An exposed helical leucine sat at the heart of the site on toxin RelG, from Bacillota, with a cluster of the nanobody binder's own leucines gathered against it. Around it lay a lysine-rich helical surface and the edge of a strand. All structures and outcomes here were computed, so they are plausible predictions that no experiment has checked.

Target: MRYNVVFSKTALKQLKKMDNYTKLMLVNWIEKNLGNCEDPRIYGKALKGNLKNQWRYRVGDYRILCNIEDDKLIILVINVGHRREIYK

Starting nanobody: EVQLVESGGGLVQPGGSLRLSCAASGVTADDTLMGWFRQAPGKGREFVATHYRDDTEGRTNYADSVKGRFTISRDNAGNSVYLQMNSLRAEDTAVYYCLFLPIREGDGYRINLYWGQGTQVTVSS

Structure prediction before any mutation:
Amino acid sequence: MRYNVVFSKTALKQLKKMDNYTKLMLVNWIEKNLGNCEDPRIYGKALKGNLKNQWRYRVGDYRILCNIEDDKLIILVINVGHRREIYK
Amino acid sequence: EVQLVESGGGLVQPGGSLRLSCAASGVTADDTLMGWFRQAPGKGREFVATHYRDDTEGRTNYADSVKGRFTISRDNAGNSVYLQMNSLRAEDTAVYYCLFLPIREGDGYRINLYWGQGTQVTVSS
């Protein structure tokens, strides 16, 4: 079974504000590692404790926060941003 | 369905110029990022230049190695991107890949990055 990546309106706004190279780096990473993947949890870690549906990925100094909807096979990107800014 | 058509490569002497073109078709988007990466033999793909168009103004970025020599530009309304390469050096020899990132506004939409087939640029005396 394979997952699809979908962006929230908030995550799209965050992505649009980034410089061009950062946009490409993050999108390329997402497509390569999460696009049509079988295991969305292989590279990241739970955002909070034992909550397996709220997942975080690290790409350099940037973070990708997702809600994994296993029943729909969707990785919903909720936020993207620099590590110093995204946890606030 | 999405297609990228690249052109403009070739053989040129050091100090010469070339103009690369890339046209994207098969999708509509609110914002578009287009640009160029290059790959020399035995190396990974290296960033060259990008142009991002939103509803206000475009934004450009260049690799330090090409600033002042290369200029990226776009057509007014279409999905074509151009790279004017001046003062070419042997180190610019590579396959140049066009990229296209259409971004649609709204929740729940997929974002895909498209790459061209590549066009060879050779700078040799």

Numbering runs sequentially along each chain and follows no antibody scheme. Every change was in the binder, and the contact partners named for it belong to RelG.

## Variant 1: positions 99 and 105

In CDR3, leucine 99 went to proline and glutamate 105 to aspartate. Leu99 had rested on RelG's Leu24, while Glu105 lay along Lys16 in a salt bridge. Predicted binding went up, and this became the current lead.

Pro99 still met Leu24, Asp105 kept the bridge without the packing, and binder Phe37 gained contact with Tyr21. Proline may have stiffened the loop's base, though neither change was tested alone.

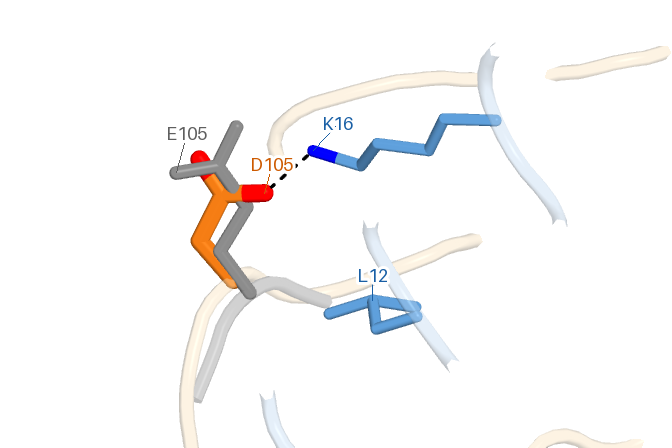
Glutamate 105 to aspartate near Leu12 and Lys16, with the old side chain gray, the new one orange and target residues blue. Throughout, dashed lines are the polar contacts of just the one model drawn; the description keeps to bonds found in a majority of the models.

## Variant 2: positions 108 and 111

Glycine 108 and isoleucine 111 both went to tyrosine. Gly108 had paired backbones with RelG's Phe7, and Ile111 had touched Phe7 and Val27. The computed verdict was severely detrimental.

No reliable binding arrangement emerged. Two large rings probably overcrowded the close approach to the strand.

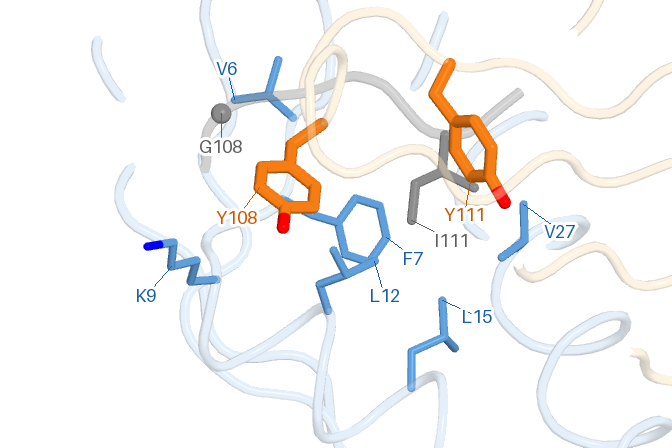
Glycine 108 and isoleucine 111 to tyrosine, overlaid on the earlier pose near target Phe7, Leu12 and Val27.

## Variant 3: position 33

Leucine 33, nestled against RelG's Asn20, Lys23 and Leu24, went to phenylalanine. Modelled binding came out far weaker than for the current lead.

The binder shifted. Phe33 made only a backbone hydrogen bond to Asn20, and its neighbour Met34 took over the packing. Binder Asp31 lost Lys16 and Tyr52 lost Lys23, suggesting that the ring could not fit without disturbing its surroundings.

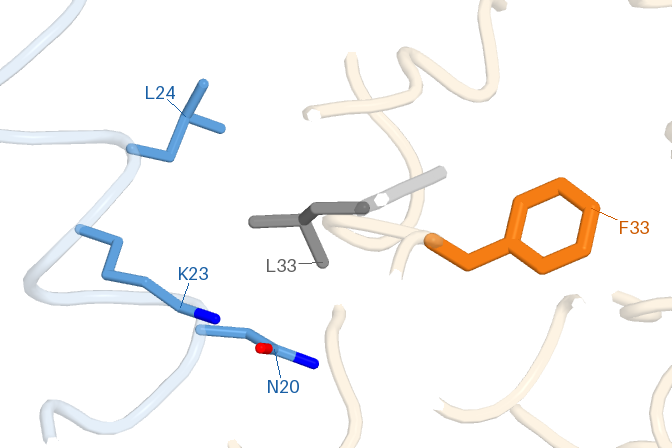
Leucine 33 to phenylalanine beside target Asn20, Lys23 and Leu24.

## Variant 4: position 50

Threonine 50 in CDR2, which touched and hydrogen-bonded to RelG's Asn20, went to leucine. Predicted binding rose, and the change was carried forward.

Leu50 gave up the hydrogen bond but spanned Asn20, Tyr21 and Leu24, while binder Leu101 let go of Leu24. Covering this largely nonpolar patch was apparently worth more than the polar bond.

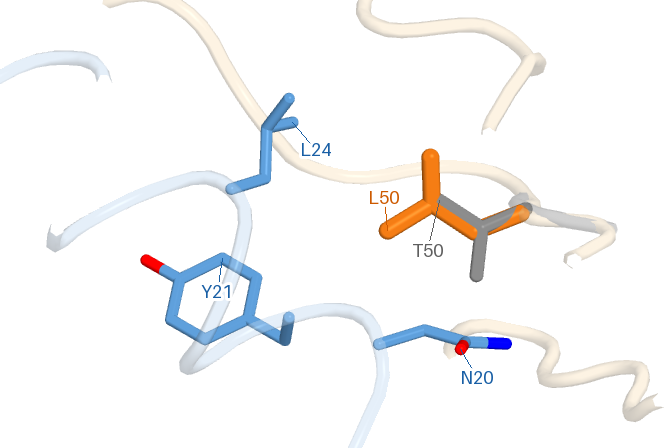
Threonine 50 to leucine beside target Asn20, Tyr21 and Leu24.

## Variant 5: position 31

The binder's aspartate 31, lying against RelG's Lys16 in a salt bridge, went to glutamate. The prediction judged this detrimental.

Glu31 kept both interactions, so the contacts did not explain the loss. A longer, more flexible side chain may have cost more to hold still.

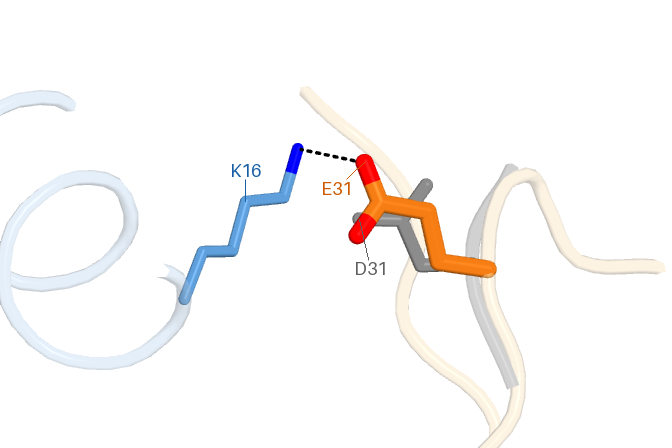
Aspartate 31 to glutamate beside target Lys16.

## Variant 6: positions 101 and 109

Leucine 101 went to tyrosine and tyrosine 109 to phenylalanine. Leu101 had touched RelG's Val27, and Tyr109 had paired backbones with Phe7. Expected binding was much weaker than for the current lead.

The binder could not be placed with confidence. Removing a hydroxyl need not disturb backbone pairing, so bulk at 101 seemed the likelier cause.

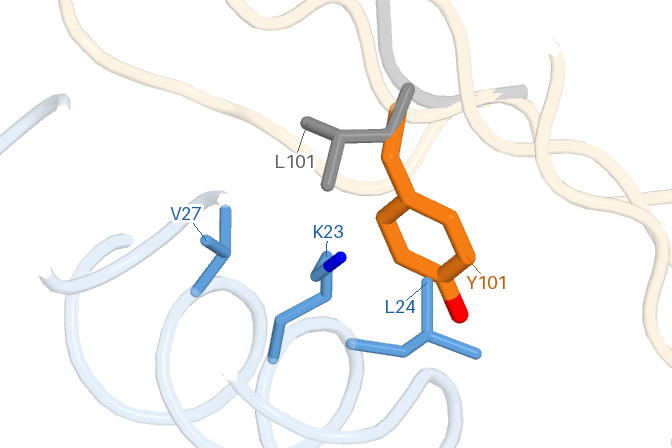
Leucine 101 to tyrosine, overlaid on the earlier pose near target Lys23, Leu24 and Val27.

## Variant 7: positions 51 and 101

Histidine 51, which grazed RelG's Asn20, went to leucine, and leucine 101, on Val27, went to phenylalanine. Predicted binding fell sharply.

Again no dependable pose formed. That fitted a space too tight for a ring at 101, although the change at 51 could have contributed.

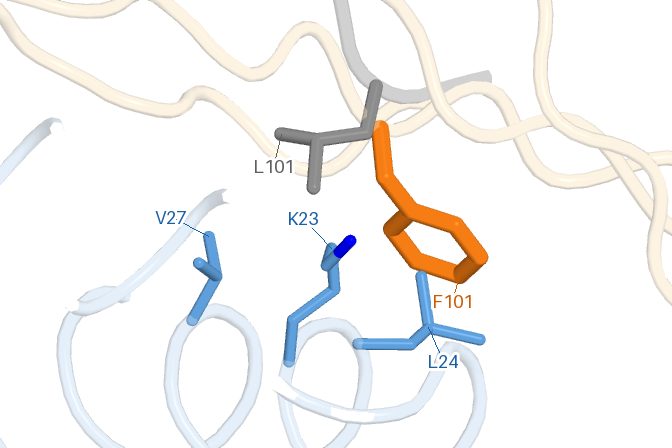
Leucine 101 to phenylalanine, overlaid on the earlier pose near target Lys23, Leu24 and Val27.

## Variant 8: positions 110 and 113

Arginine 110, hydrogen-bonded to RelG's Asn4, went to serine, and leucine 113 to isoleucine. Leu113 had lain against Leu24 and Asn28, its backbone bonded to target Glu31. The pair was computed to be very harmful.

The pose became uncertain. Losing arginine's reach or moving the branch nearer the backbone at 113 might have unseated the loop.

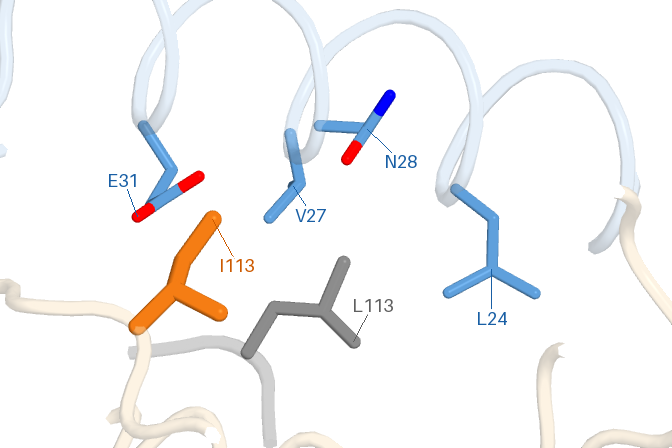
Leucine 113 to isoleucine beside target Leu24, Val27, Asn28 and Glu31.

## Variant 9: positions 101 and 103

Leucine 101 went to alanine and isoleucine 103 to arginine. The first had covered RelG's Val27, the second Leu12 and Lys16. Modelled binding came out far below that of the current lead.

No convincing complex formed. Alanine presumably left a gap, while arginine would have brought positive charge close to Lys16.

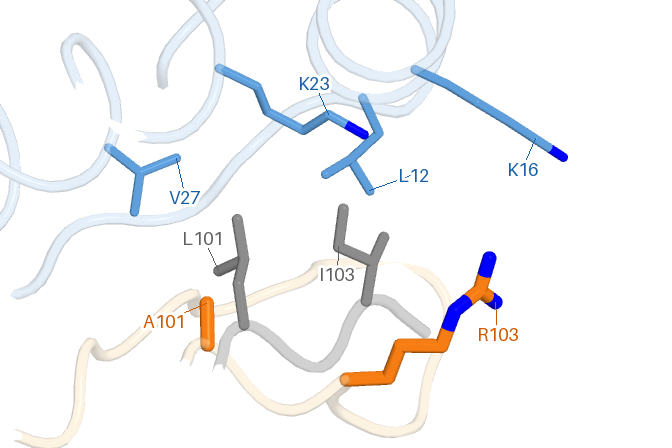
Leucine 101 to alanine and isoleucine 103 to arginine near target Leu12, Lys16, Lys23 and Val27.

## Variant 10: position 111

Isoleucine 111, seated among RelG's Phe7, Leu12 and Val27, went to proline. Predicted binding dropped steeply.

Pro111 merely brushed Val5, and binder Arg110 lost its hydrogen bond to Asn4. Proline likely both vacated the hydrophobic pocket and bent the segment running along the strand.

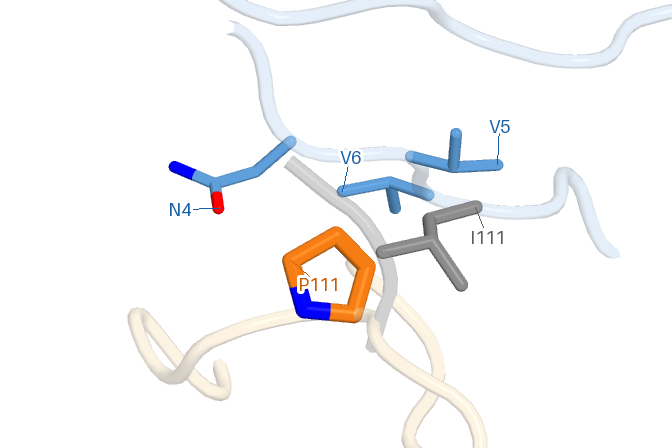
Isoleucine 111 to proline, with the old binder overlaid on the new pose near target Asn4, Val5 and Val6.

## Variant 11: position 112

Asparagine 112, in glancing contact with RelG's Glu31, went to threonine. The computed effect was inconsequential, and the current lead stood.

Thr112 was just as peripheral, which probably explained the indifference.

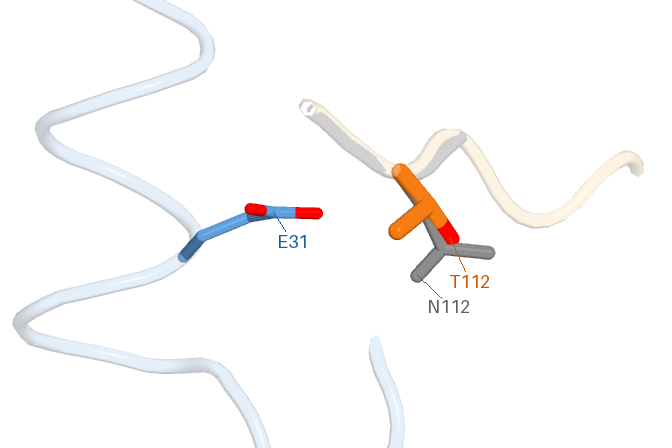
Asparagine 112 to threonine beside target Glu31.

## Variant 12: positions 33 and 109

Leucine 33 went to isoleucine and tyrosine 109 to leucine. Leu33 had touched RelG's Asn20, Lys23 and Leu24, and Tyr109 had bonded to the Phe7 backbone. Expected binding was far weaker than for the current lead.

There was no trustworthy pose to inspect. Both replacements were hydrophobic, so shape seemed to matter at one or both positions.

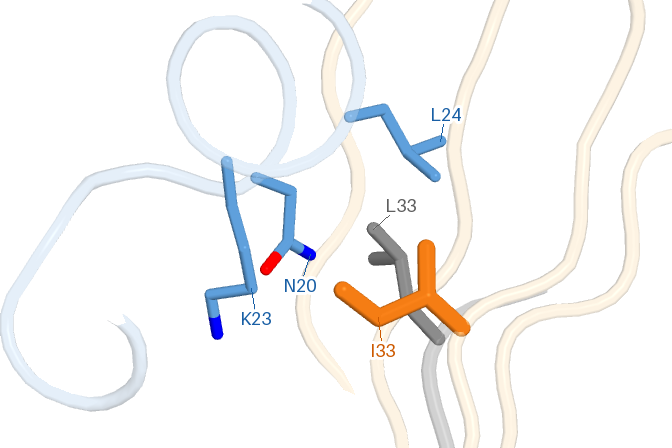
Leucine 33 to isoleucine beside target Asn20, Lys23 and Leu24.

## Variant 13: positions 99 and 105

Proline 99, on RelG's Leu24, went back to leucine, and aspartate 105, bridged to Lys16, back to glutamate. Predicted binding went down.

Both contacts survived, but binder Leu33 lost touch with Lys23. This agreed with the first variant and hinted at a subtle effect on how the binder sat.

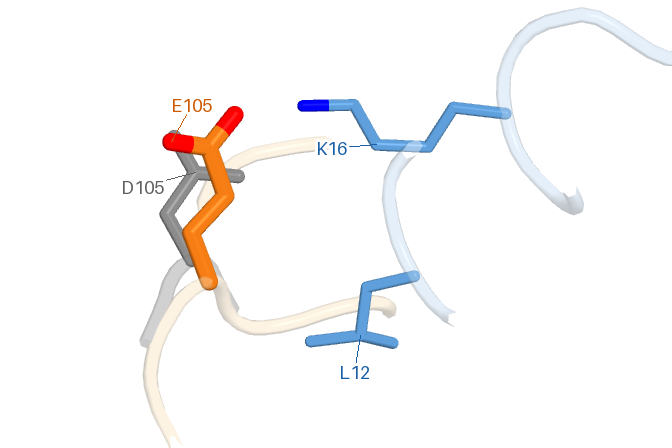
Aspartate 105 to glutamate near target Leu12 and Lys16.

## Variant 14: positions 50 and 109

Leucine 50, spanning RelG's Asn20, Tyr21 and Leu24, went to alanine, and tyrosine 109, paired with Phe7, went to phenylalanine. The modelled verdict was unfavorable.

Ala50 reached only Asn20, whereas Phe109 kept the backbone bond and added contact with Leu12. Lost coverage at 50 was therefore the more plausible cause.

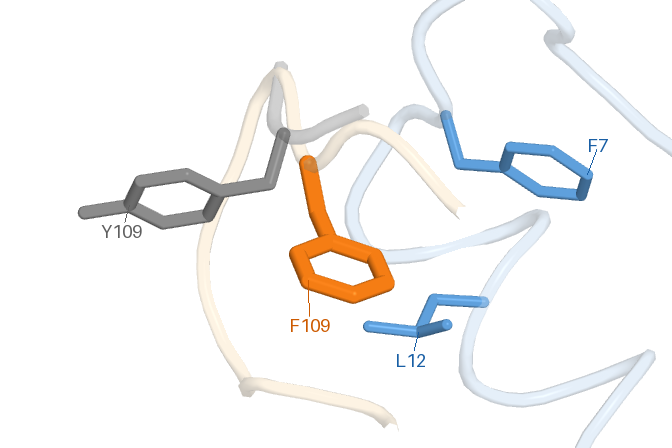
Tyrosine 109 to phenylalanine beside target Phe7 and Leu12.

## Variant 15: positions 109 and 113

Tyrosine 109 went to arginine and leucine 113 to threonine. Tyr109 had paired with RelG's Phe7, and Leu113 had engaged Leu24, Asn28 and Glu31. Computed binding came out much weaker than for the current lead.

The binder found no clear placement. Extra positive charge near a lysine-rich surface and a smaller, polar group at Leu24 could each have hurt.

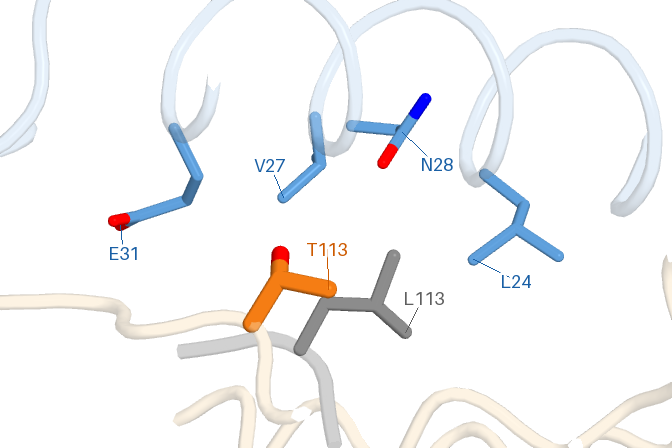
Leucine 113 to threonine beside target Leu24, Val27, Asn28 and Glu31.

## Variant 16: positions 50 and 113

Leucine 50 went to glycine and leucine 113 to methionine. Both had touched RelG's Leu24, the former also packing against Asn20 and Tyr21, the latter against Asn28. Predicted binding fell a long way.

Met113 kept the old contacts and added Val27, but Gly50 scarcely reached Asn20. A cavity and looser backbone at 50 were likely to blame, though methionine could not be cleared.

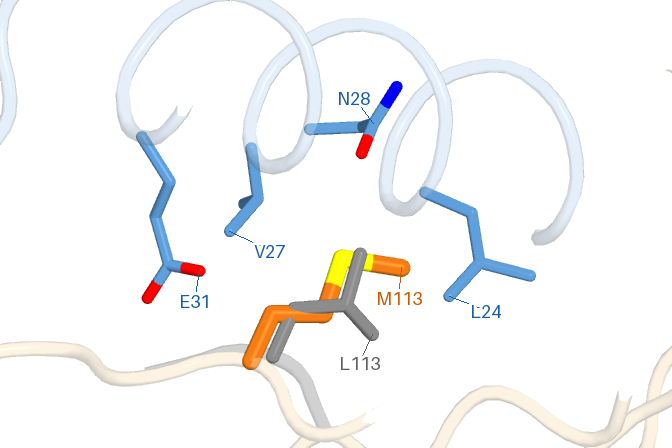
Leucine 113 to methionine beside target Leu24, Val27, Asn28 and Glu31.

## Variant 17: positions 104 and 112

Arginine 104 went to glycine and asparagine 112 to alanine. They had only skimmed RelG's Leu12 and Glu31, respectively. The pair was predicted to be beneficial, and this became the current lead.

Gly104 made a backbone hydrogen bond to Lys16, while Ala112 stayed marginal. Binder Tyr52 gained Lys16, and Ile103 left Leu12. Glycine may have let the loop turn closer while removing a repelling charge, but its share was not isolated.

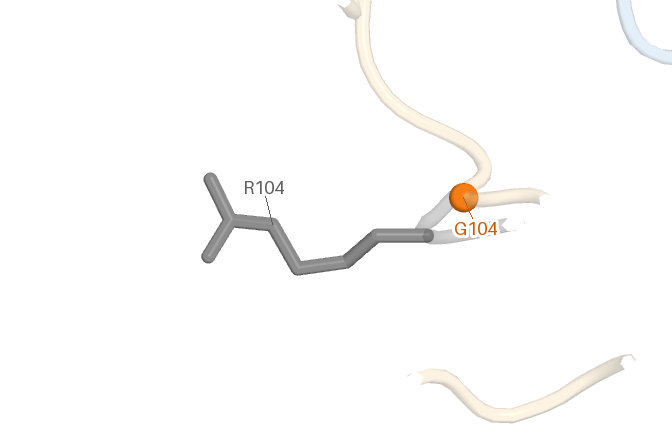
Arginine 104 to glycine, with no target residue close enough to be drawn.

## Variant 18: positions 104 and 113

Glycine 104, bonded to RelG's Lys16, went to isoleucine, and leucine 113, against Leu24 and Asn28, went to phenylalanine. Modelled binding was far weaker than for the current lead.

No pose was well defined. Isoleucine may have resisted a turn that glycine allowed, or the ring may have crowded the helix.

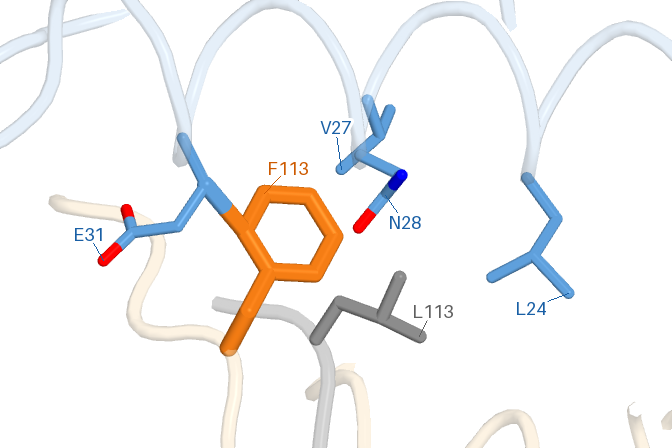
Leucine 113 to phenylalanine beside target Leu24, Val27, Asn28 and Glu31.

## Variant 19: positions 59 and 113

Arginine 59 went to isoleucine and leucine 113 to valine. Despite sitting near RelG's Lys23, Arg59 had hydrogen-bonded to the backbones of Lys16 and Met18, and through its own backbone to Asn20. Leu113 had covered Leu24 and Asn28. The computed verdict was heavily detrimental.

The complex was left unresolved. Isoleucine could not supply arginine's side-chain hydrogen bonds, and valine was perhaps too short.

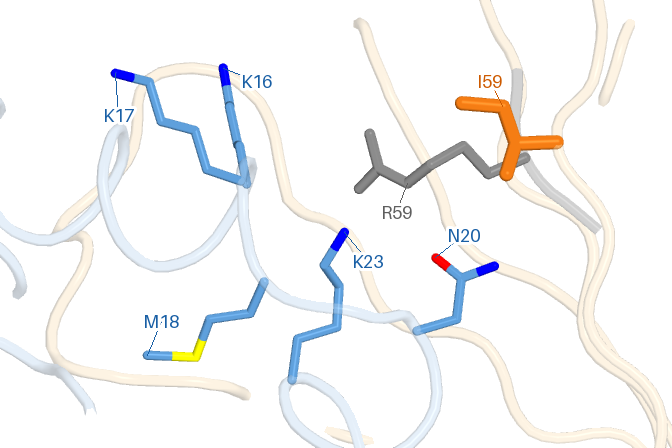
Arginine 59 to isoleucine, overlaid on the earlier pose near target Lys16, Met18, Asn20 and Lys23.

## The resulting design

The best design was variant 17, with a confidently modelled interface and predicted binding far better than at the start. It carried threonine 50 to leucine, leucine 99 to proline, arginine 104 to glycine, glutamate 105 to aspartate and asparagine 112 to alanine.

Final nanobody: EVQLVESGGGLVQPGGSLRLSCAASGVTADDTLMGWFRQAPGKGREFVALHYRDDTEGRTNYADSVKGRFTISRDNAGNSVYLQMNSLRAEDTAVYYCPFLPIGDGDGYRIALYWGQGTQVTVSS

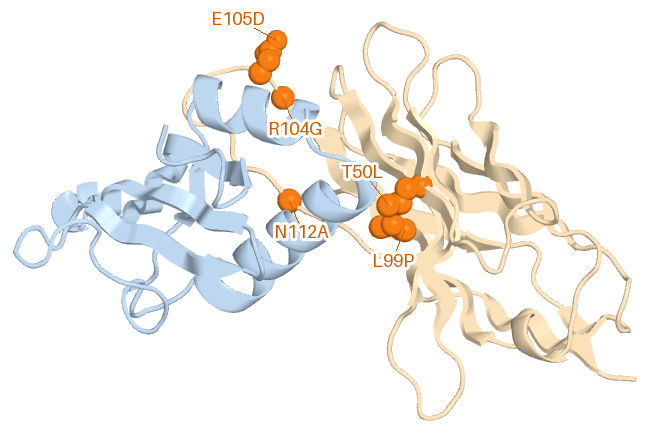
The final complex, with the target pale blue, the binder pale orange and side chains that differ from the start as orange spheres.

## What RelG wanted from a binder

The predictions favored closely fitted aliphatic side chains over RelG's Tyr21, Leu24 and Val27: leucines at binder positions 33, 50, 101 and 113, with isoleucine at 111 reaching across to target Phe7 and Leu12. Along the strand, they favored keeping binder Gly108 and an aromatic residue at 109, both paired with the Phe7 backbone.

Around target Lys16, the preferred binder offered a short aspartate at 31, isoleucine at 103 and arginine at 59 to engage the backbone. Pro99 with Asp105, and Gly104 with Ala112, were supported only as pairs.

The predictions argued directly against phenylalanine at 33, proline at 111 and glutamate at 31. On the less certain evidence of paired changes, they also discouraged shrinking 50, placing rings at 101, replacing Leu113, and adding positive charge to CDR3 near this lysine-rich face.